The target was an alpha/beta hydrolase family protein from Eubacteriales.

Target sequence: MLFQTYGDRRNPAVLFFHAMGVTGASSEPIARYLQDRYFCILPTSTVYCEGQKYVSKADEVRQVEEYLKSQGVERLELVAASSIGADLAMAFLTGTKLPFIRK

Starting binder sequence: SYDDDEDYDYVLIFEIGGQVFLTVAFRATHDRMLEVARDIAEAFLRANGAKSEVTYDVYDVDDEDTGEVVYIEAESDGLIVEVYVYRR

Computed backbone of the complex, before any changes:
């Protein structure tokens, strides 16, 4: 899985799940205008990563959790999904062991 | 109605031209929820080339049947983002 980030790591963290048929880069135009106030994290599903194998939604969630841990992100301010990307976002929200911010 | 110091679970649905482009889920105070809604609406307007100051019309809905508590219209340069705010 590939990750793009925008903004200062000290800002509230925001996780964006991209729509089918695109990559995490699809949210870059919006993230660019949020980066002054938010730490934006834009994963690209393994389905769209050259040289990577998709296994399952649970495995995709695990890779996101491992990345957040590796970056010292212990809490998320919010989870956002473009229209069709909500499927992976819902799998993340129901399967994650990480607490959300203010939870 | 809400308590200024209490956190609620919110779902925000962002639309342009009647089409949903973003769904956001988070836990926040009501005032923080409004800040987040305005930040995202502005970011989307700017990403689509809007340059004028964003104006916001905020409406209390408080519909117990649907859970919709607030509706927001954000406008700049003739572009309109609608935000439907639900409390779970």
């Amino acid at each position: 899985m590939l990750f793009q980030t925008y903004g200062d790591r000290r800002n509230p963290a925001v996780l964006f799940f991209h729509a089918m048929g695109v990559t995490g880069a699809s949210s870059e135009p919006i993230a660019r205008y949020l980066q002054d106030r938010y730490f934006c994290i834009l994963p690209t599903s393994t389905v769209y990563c050259e040289g990577q194998k998709y296994v399952s939604k649970a495995d995709e969630v695990r890779q996101v959790e491992e990345y957040l841990k590796s970056q010292g992100v212990e809490r998320l301010e919010l989870v956002a999904a473009s229209s069709i990307g909500a499927d992976l976002a819902m799998a993340f929200l129901t399967g994650t062991k990480l607490p959300f911010i203010r939870k | 109605s809400y308590d200024d110091d209490e956190d609620y679970d919110y779902v925000l649905i962002f639309e342009i031209g009647g089409q949903v482009f973003l769904t956001v889920a988070f836990r926040a105070t009501h005032d923080r929820m409004l800040e987040v809604a305005r930040d995202i609406a502005e970011a989307f307007l700017r990403a689509n080339g809007a340059k004028s100051e964003v104006t916001y019309d905020v409406y209390d809905v408080d519909d117990e049947d649907t859970g919709e508590v607030v509706y927001i219209e954000a406008e700049s340069d003739g572009l309109i983002v609608e935000v439907y705010v639900y409390r779970r």

All structures and binding outcomes here were predicted by computation, and none was measured in an experiment.

## Trial 1: R32N and D39F

R32N and D39F replaced two charged residues on helix 1 of the starting binder. R32 had formed a salt bridge with target E77. D39 had formed one with target R37, and had also hydrogen-bonded to and rested against target Y38.

Predicted affinity fell sharply, and the starting design remained the current lead. The variant could not be placed reliably on the target, so its contacts were unknown. Losing both charge pairs was a plausible cause, but the effects of the two swaps could not be separated.

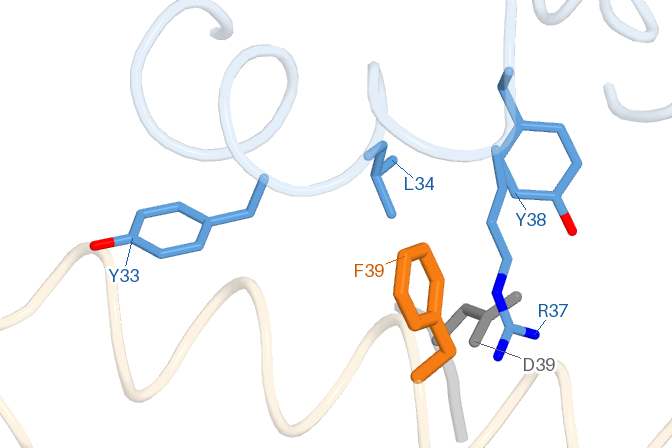
The binder's D39F swap, with the old side chain in gray, the new one in orange, and target Y33, L34, R37 and Y38 in blue. Throughout, dashed lines are the polar contacts of just the one model drawn; the text counts only contacts that most of the models share.

## Trial 2: A25Y

A25Y put an aromatic ring on binder strand 2, where alanine had made a backbone-to-backbone hydrogen bond with target V79.

The result was a large predicted gain, and the variant became the current lead. Tyrosine kept the backbone bond and reached M90 and L93 on a target helix, although binder L22 lost contact with target A81. The ring probably covered a hydrophobic surface that alanine was too short to reach.

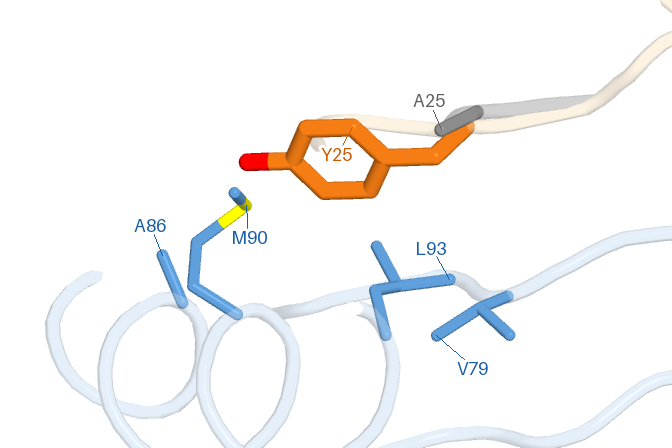
A25Y on the binder, with target V79, A86, M90 and L93.

## Trial 3: I40W

On binder helix 1, I40W enlarged a side chain that had leaned on target L34.

Predicted affinity fell, so isoleucine stayed. Tryptophan touched target V14, F16, L34, Y38, L78 and A80 and hydrogen-bonded to Y38. Among other shifts, however, binder D39 lost its hold on target Y38, and binder L22 parted from target F16. The bulky ring may have crowded out interactions worth more than those it added.

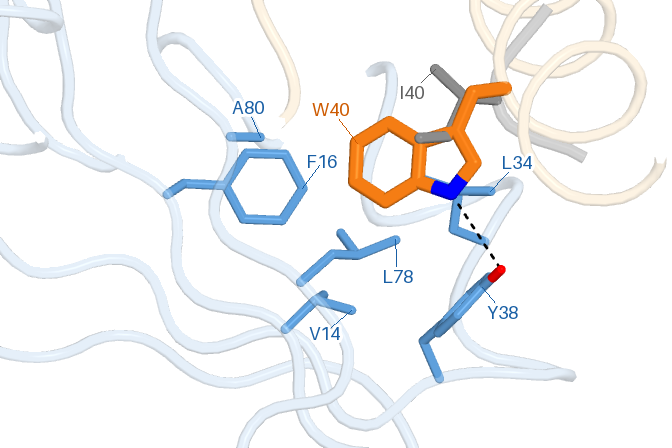
I40W on the binder, among target V14, F16, L34, Y38, L78 and A80.

## Trial 4: R27D

R27D reversed a charge on binder strand 2. The arginine had hydrogen-bonded to the backbone of target R102 and lain against target K103.

Predicted affinity held about level, and the swap was not kept. Aspartate only grazed those two residues, suggesting that contacts with this end of the target chain contributed little.

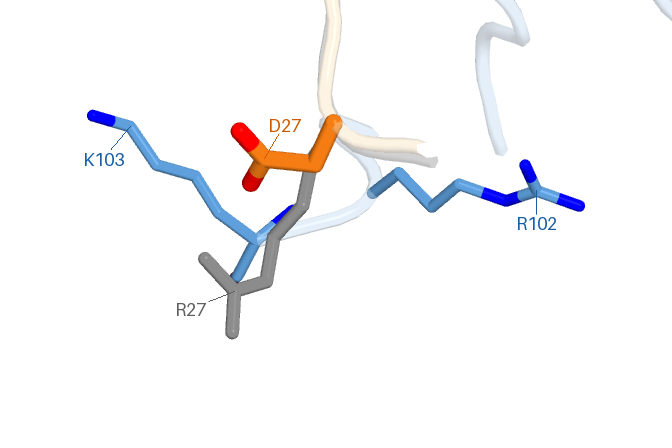
The binder's R27D swap beside target R102 and K103.

## Trial 5: D39G

D39G removed the side chain on binder helix 1 that had paired with the charge of target R37 and engaged target Y38 through packing and a hydrogen bond.

A large predicted loss followed, and the current lead stood. Glycine made only glancing contact with target L34 and R37. Binder R32 picked up a hydrogen bond to target Y38, but binder L22 and A43 lost target F16 and Y33, respectively. The missing carboxylate interactions probably mattered, and glycine may also have loosened the helix.

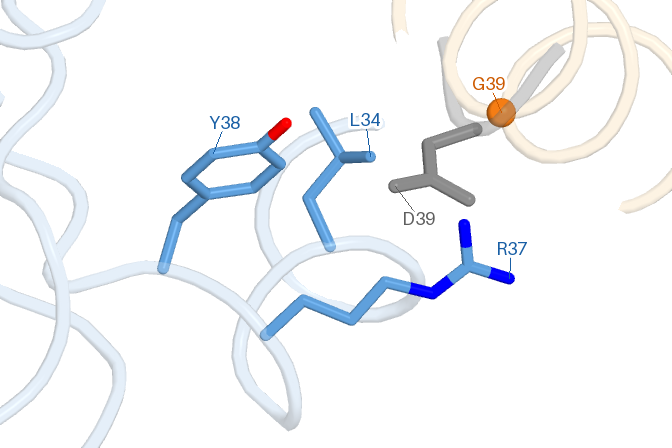
D39G on the binder, with target L34, R37 and Y38.

## Trial 6: L22Q and A47L

This trial combined L22Q on binder strand 2 with A47L on helix 1. L22 had nestled against target F16 and A80, and A47 against target P29.

Predicted affinity fell steeply, and both swaps were dropped. Glutamine traded the nonpolar contacts for a hydrogen bond to the backbone of target A81. Binder L47 touched target P29 and Y33, while binder I40 lost target L34. A polar amide in a hydrophobic patch could have been costly, as could extra bulk at position 47, but neither swap was tested alone.

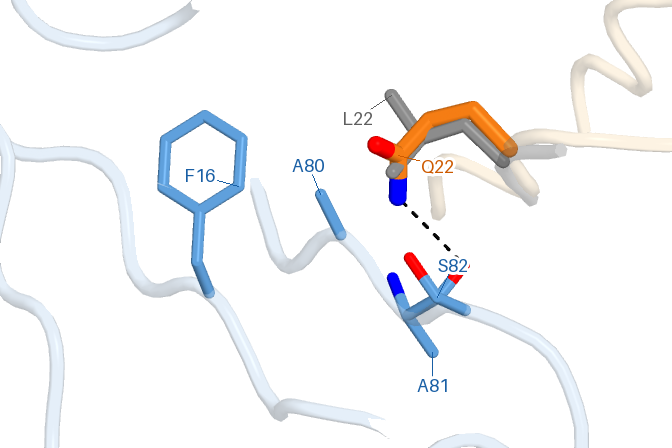
The binder's L22Q swap, with target F16, A80, A81 and S82.

## Trial 7: T23G

T23G stripped the side chain from a binder strand 2 residue whose backbone had hydrogen-bonded to that of target A81.

The swap brought a predicted loss and was set aside. The backbone bond survived, so the contacts did not explain the result. Glycine is flexible and a poor strand former, and it may have made the pairing strand less stable.

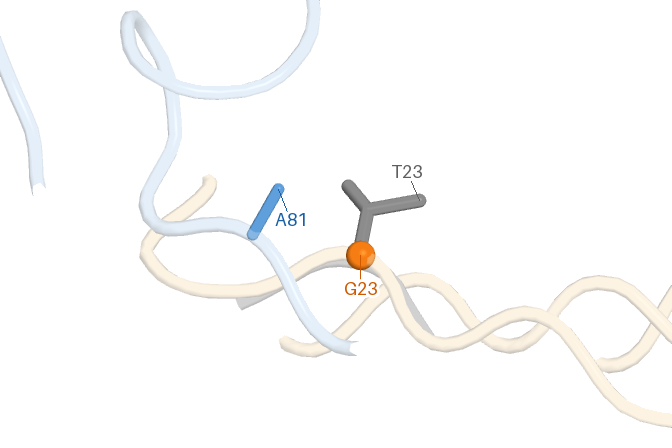
T23G on the binder, next to target A81.

## Trial 8: Y25V

Y25V shortened the side chain on binder strand 2 that had covered target M90 and L93.

Predicted affinity fell, and the current lead kept its tyrosine. Valine preserved the backbone bond to target V79 and the contact with L93, but no longer reached M90. Alongside the earlier comparison with alanine, this suggested that the site favored a side chain large enough to span both target residues.

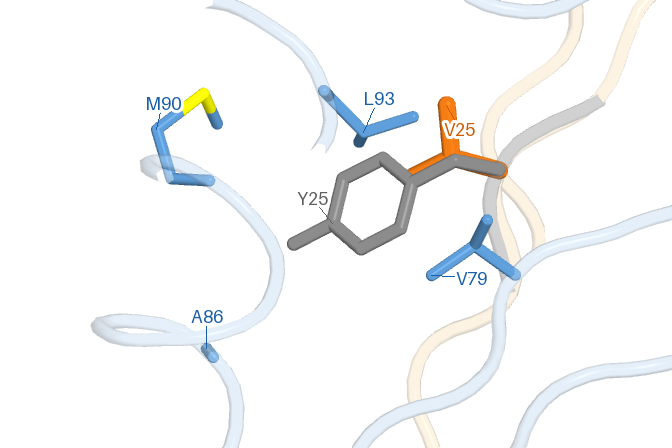
The binder's Y25V swap, with target V79, A86, M90 and L93.

## Trial 9: F26Y and T29N

F26Y added a hydroxyl on binder strand 2, and T29N changed a nearby loop residue. F26 had rested on target L78, while T29 had only brushed target R102.

The pair left predicted affinity essentially unchanged and was not carried forward. Tyrosine kept target L78 and added packing and a hydrogen bond with target E77, while asparagine made no lasting contact. The new bond may have done little more than replace bonds to water, or the swaps may have offset each other.

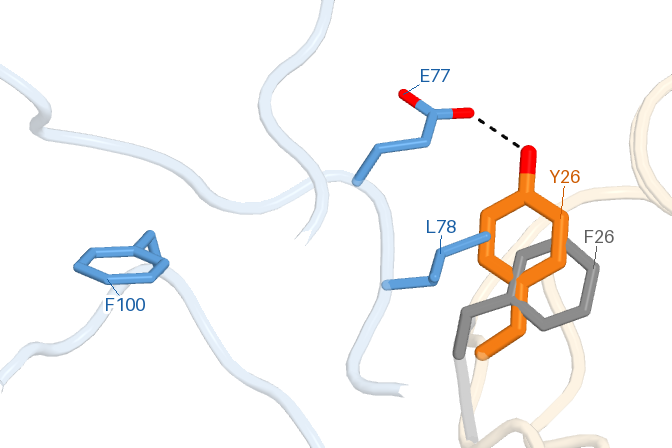
F26Y on the binder, with target E77, L78 and F100.

## Trial 10: F21Q and R46L

F21Q on binder strand 2 was paired with R46L on helix 1. F21 had skimmed target A81, S82 and S83, and R46 had lain against target Y33.

Predicted affinity rose, and both swaps entered the current lead. Glutamine only brushed target S82, leucine kept the contact with target Y33, and binder D39 gained packing against target R37. Leucine may have been a better nonpolar partner for the ring, and glutamine may have suited a position with little to bury. Neither swap could be credited alone.

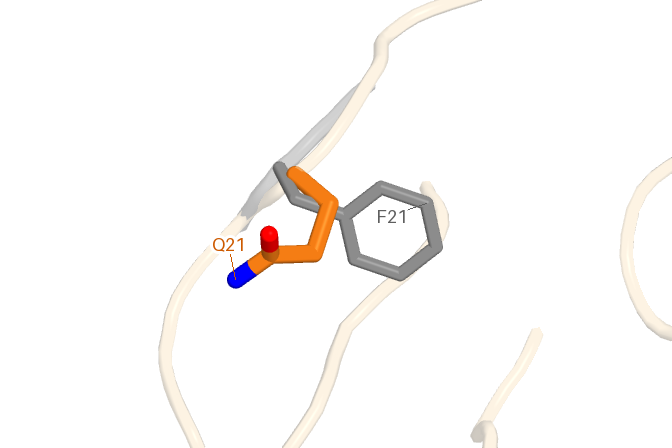
The binder's F21Q swap, with no target residue near enough to be drawn.

## Trial 11: F44W and A47E

F44W and A47E enlarged two residues on binder helix 1. F44 had contacted target I30, and A47 had sat against target P29 and Y33.

The predicted loss was large, and neither swap was kept. Tryptophan still met target I30, and glutamate touched P29 and I30. Binder L22 lost target F16, and binder A43 lost target Y33. A charge against nonpolar residues, or the combined bulk, may have unsettled the helix, though each swap's share was unknown.

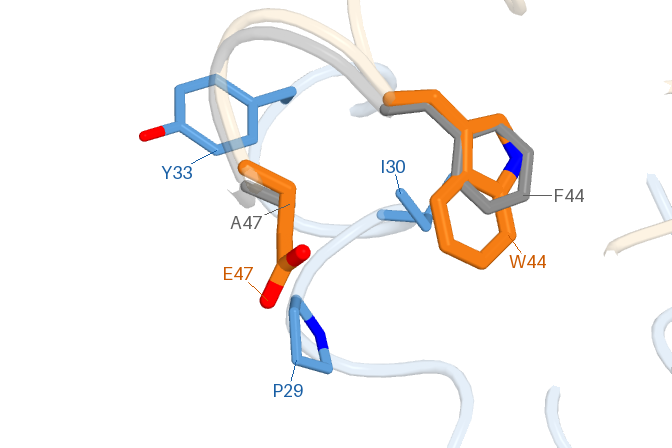
A47E and F44W on the binder, with target P29, I30 and Y33.

## Trial 12: F44I

F44I exchanged the ring that had touched target I30 for a branched aliphatic side chain on binder helix 1.

There was no clear change in predicted affinity, and phenylalanine stayed. Isoleucine maintained the contact, while binder A47 traded target Y33 for I30. An aromatic ring appeared unnecessary at this position.

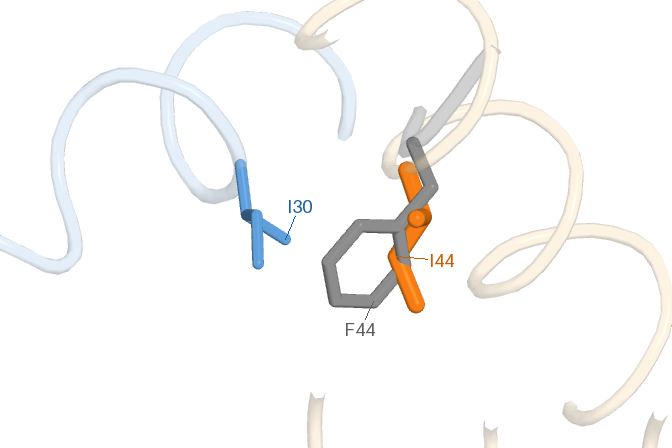
The binder's F44I swap beside target I30.

## Trial 13: F26M

F26M placed a flexible, sulfur-containing side chain on binder strand 2, where phenylalanine had pressed against target L78.

This gave a predicted gain and a new current lead. Methionine retained target L78, while binder R27 gained contact with target F100 and binder V36 with target E77. It may have fitted the space more easily than a rigid ring, letting its neighbors settle closer.

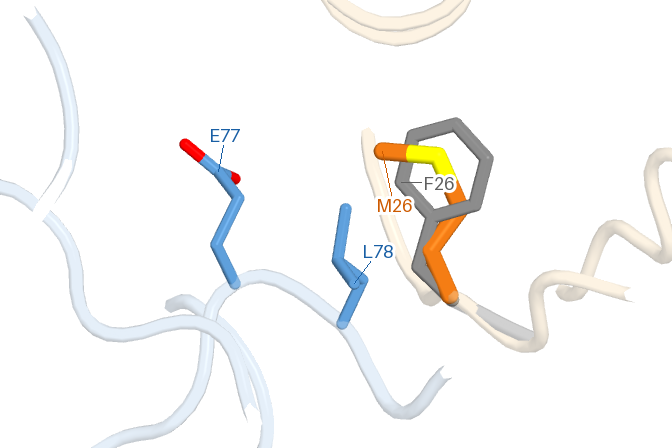
F26M on the binder, with target E77 and L78.

## Trial 14: F44L

F44L put leucine on binder helix 1 in place of the phenylalanine that had faced target I30.

Predicted affinity stayed about the same, and the current lead was retained. Leucine also reached I30, and binder L22 shifted from target A80 to I30. As with isoleucine, a medium-sized hydrophobic side chain seemed sufficient.

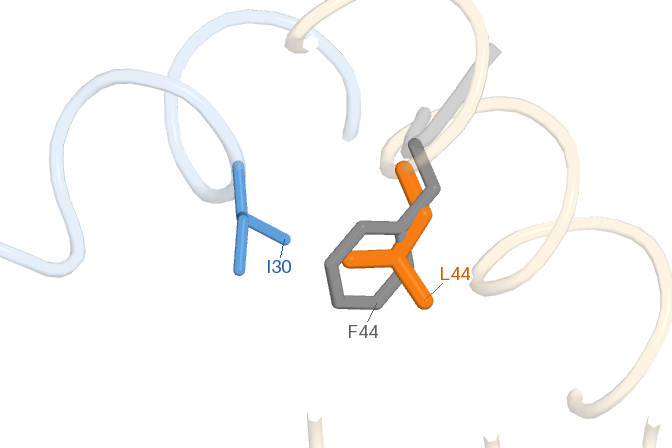
The binder's F44L swap next to target I30.

## Trial 15: L46W

L46W introduced an indole ring on binder helix 1, where leucine had leaned on target Y33.

Neither a predicted gain nor a loss emerged, so leucine stayed. Tryptophan touched Y33 too, but binder A43 lost its own contact with that residue. The larger ring may simply have taken over surface that was already covered.

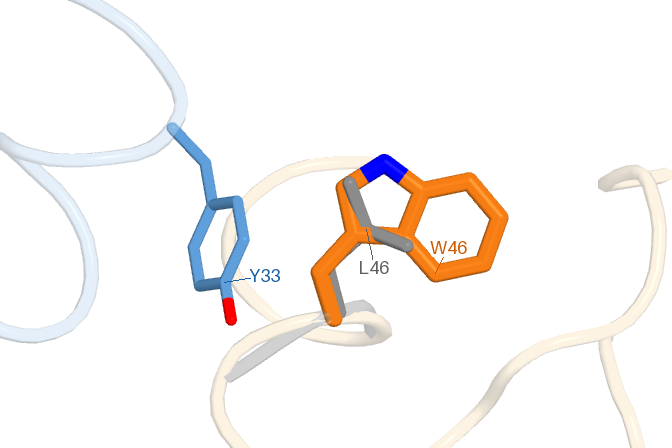
L46W on the binder, beside target Y33.

## Trial 16: T23L

T23L made a binder strand 2 residue larger and nonpolar. The threonine had been linked to target A81 by a hydrogen bond between their backbones.

Predicted affinity hardly moved, and the swap was not adopted. Leucine kept that bond and added no contact, while binder V36 lost target E77. Given the glycine result, the position seemed to need support for the strand more than any particular side chain.

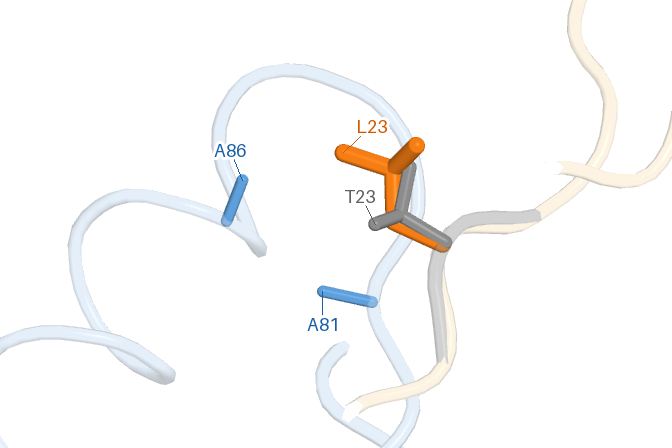
The binder's T23L swap, with target A81 and A86.

## Trial 17: R27K

R27K exchanged one positive residue for another on binder strand 2, where arginine had come to rest on target F100.

Predicted affinity was roughly unchanged, and arginine stayed. Lysine gave up F100 and only grazed target E77. Together with the aspartate result, this suggested that little depended on this side chain.

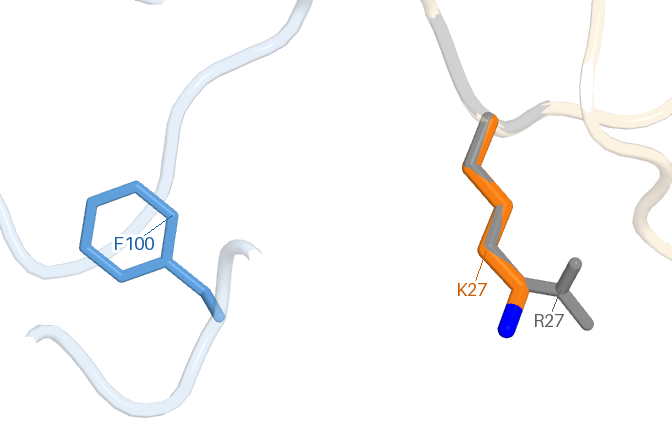
R27K on the binder, with target F100.

## The overall best design and what the predictions favored

The best design came from trial 13. It carried F21Q, A25Y, F26M and R46L, and showed a large predicted gain over the start, with a confidently modelled interface.

Final binder sequence: SYDDDEDYDYVLIFEIGGQVQLTVYMRATHDRMLEVARDIAEAFLLANGAKSEVTYDVYDVDDEDTGEVVYIEAESDGLIVEVYVYRR

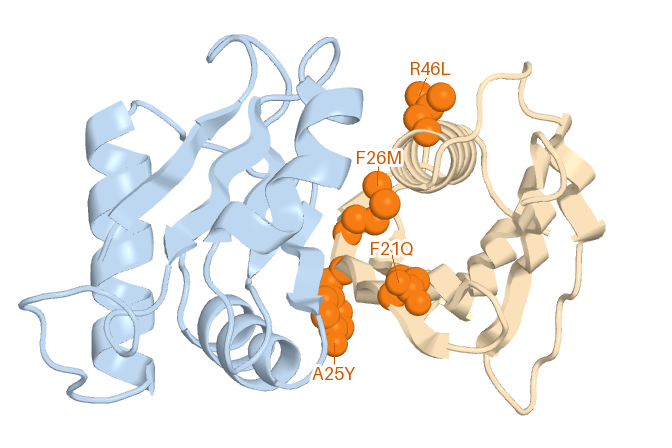
The whole final complex, with the target in pale blue, the binder in pale orange, and side chains that differ from the start as orange spheres.

On binder strand 2, the predictions favored backbone pairing from positions 23 and 25 to target A81 and V79, surrounded by hydrophobic packing. Binder L22 and V24 together covered target F16, L78 and A80. Position 25 did best with a large aromatic side chain spanning target M90 and L93, and position 26 with flexible methionine against target L78.

On binder helix 1, the favored designs kept R32 and D39 opposite target E77 and R37, with the clearest evidence for D39. Nonpolar binder residues lined the target helix: I40 and A43 against L34, phenylalanine, isoleucine or leucine at 44 against I30, leucine or tryptophan at 46 against Y33, and a small alanine at 47 against P29.

The predictions argued against glycine at binder positions 23 and 39, a small residue at 25 and tryptophan at 40, despite its added contacts. Glutamine at 22, tryptophan at 44 and larger or charged residues at 47 also looked risky, though these were tested only in pairs.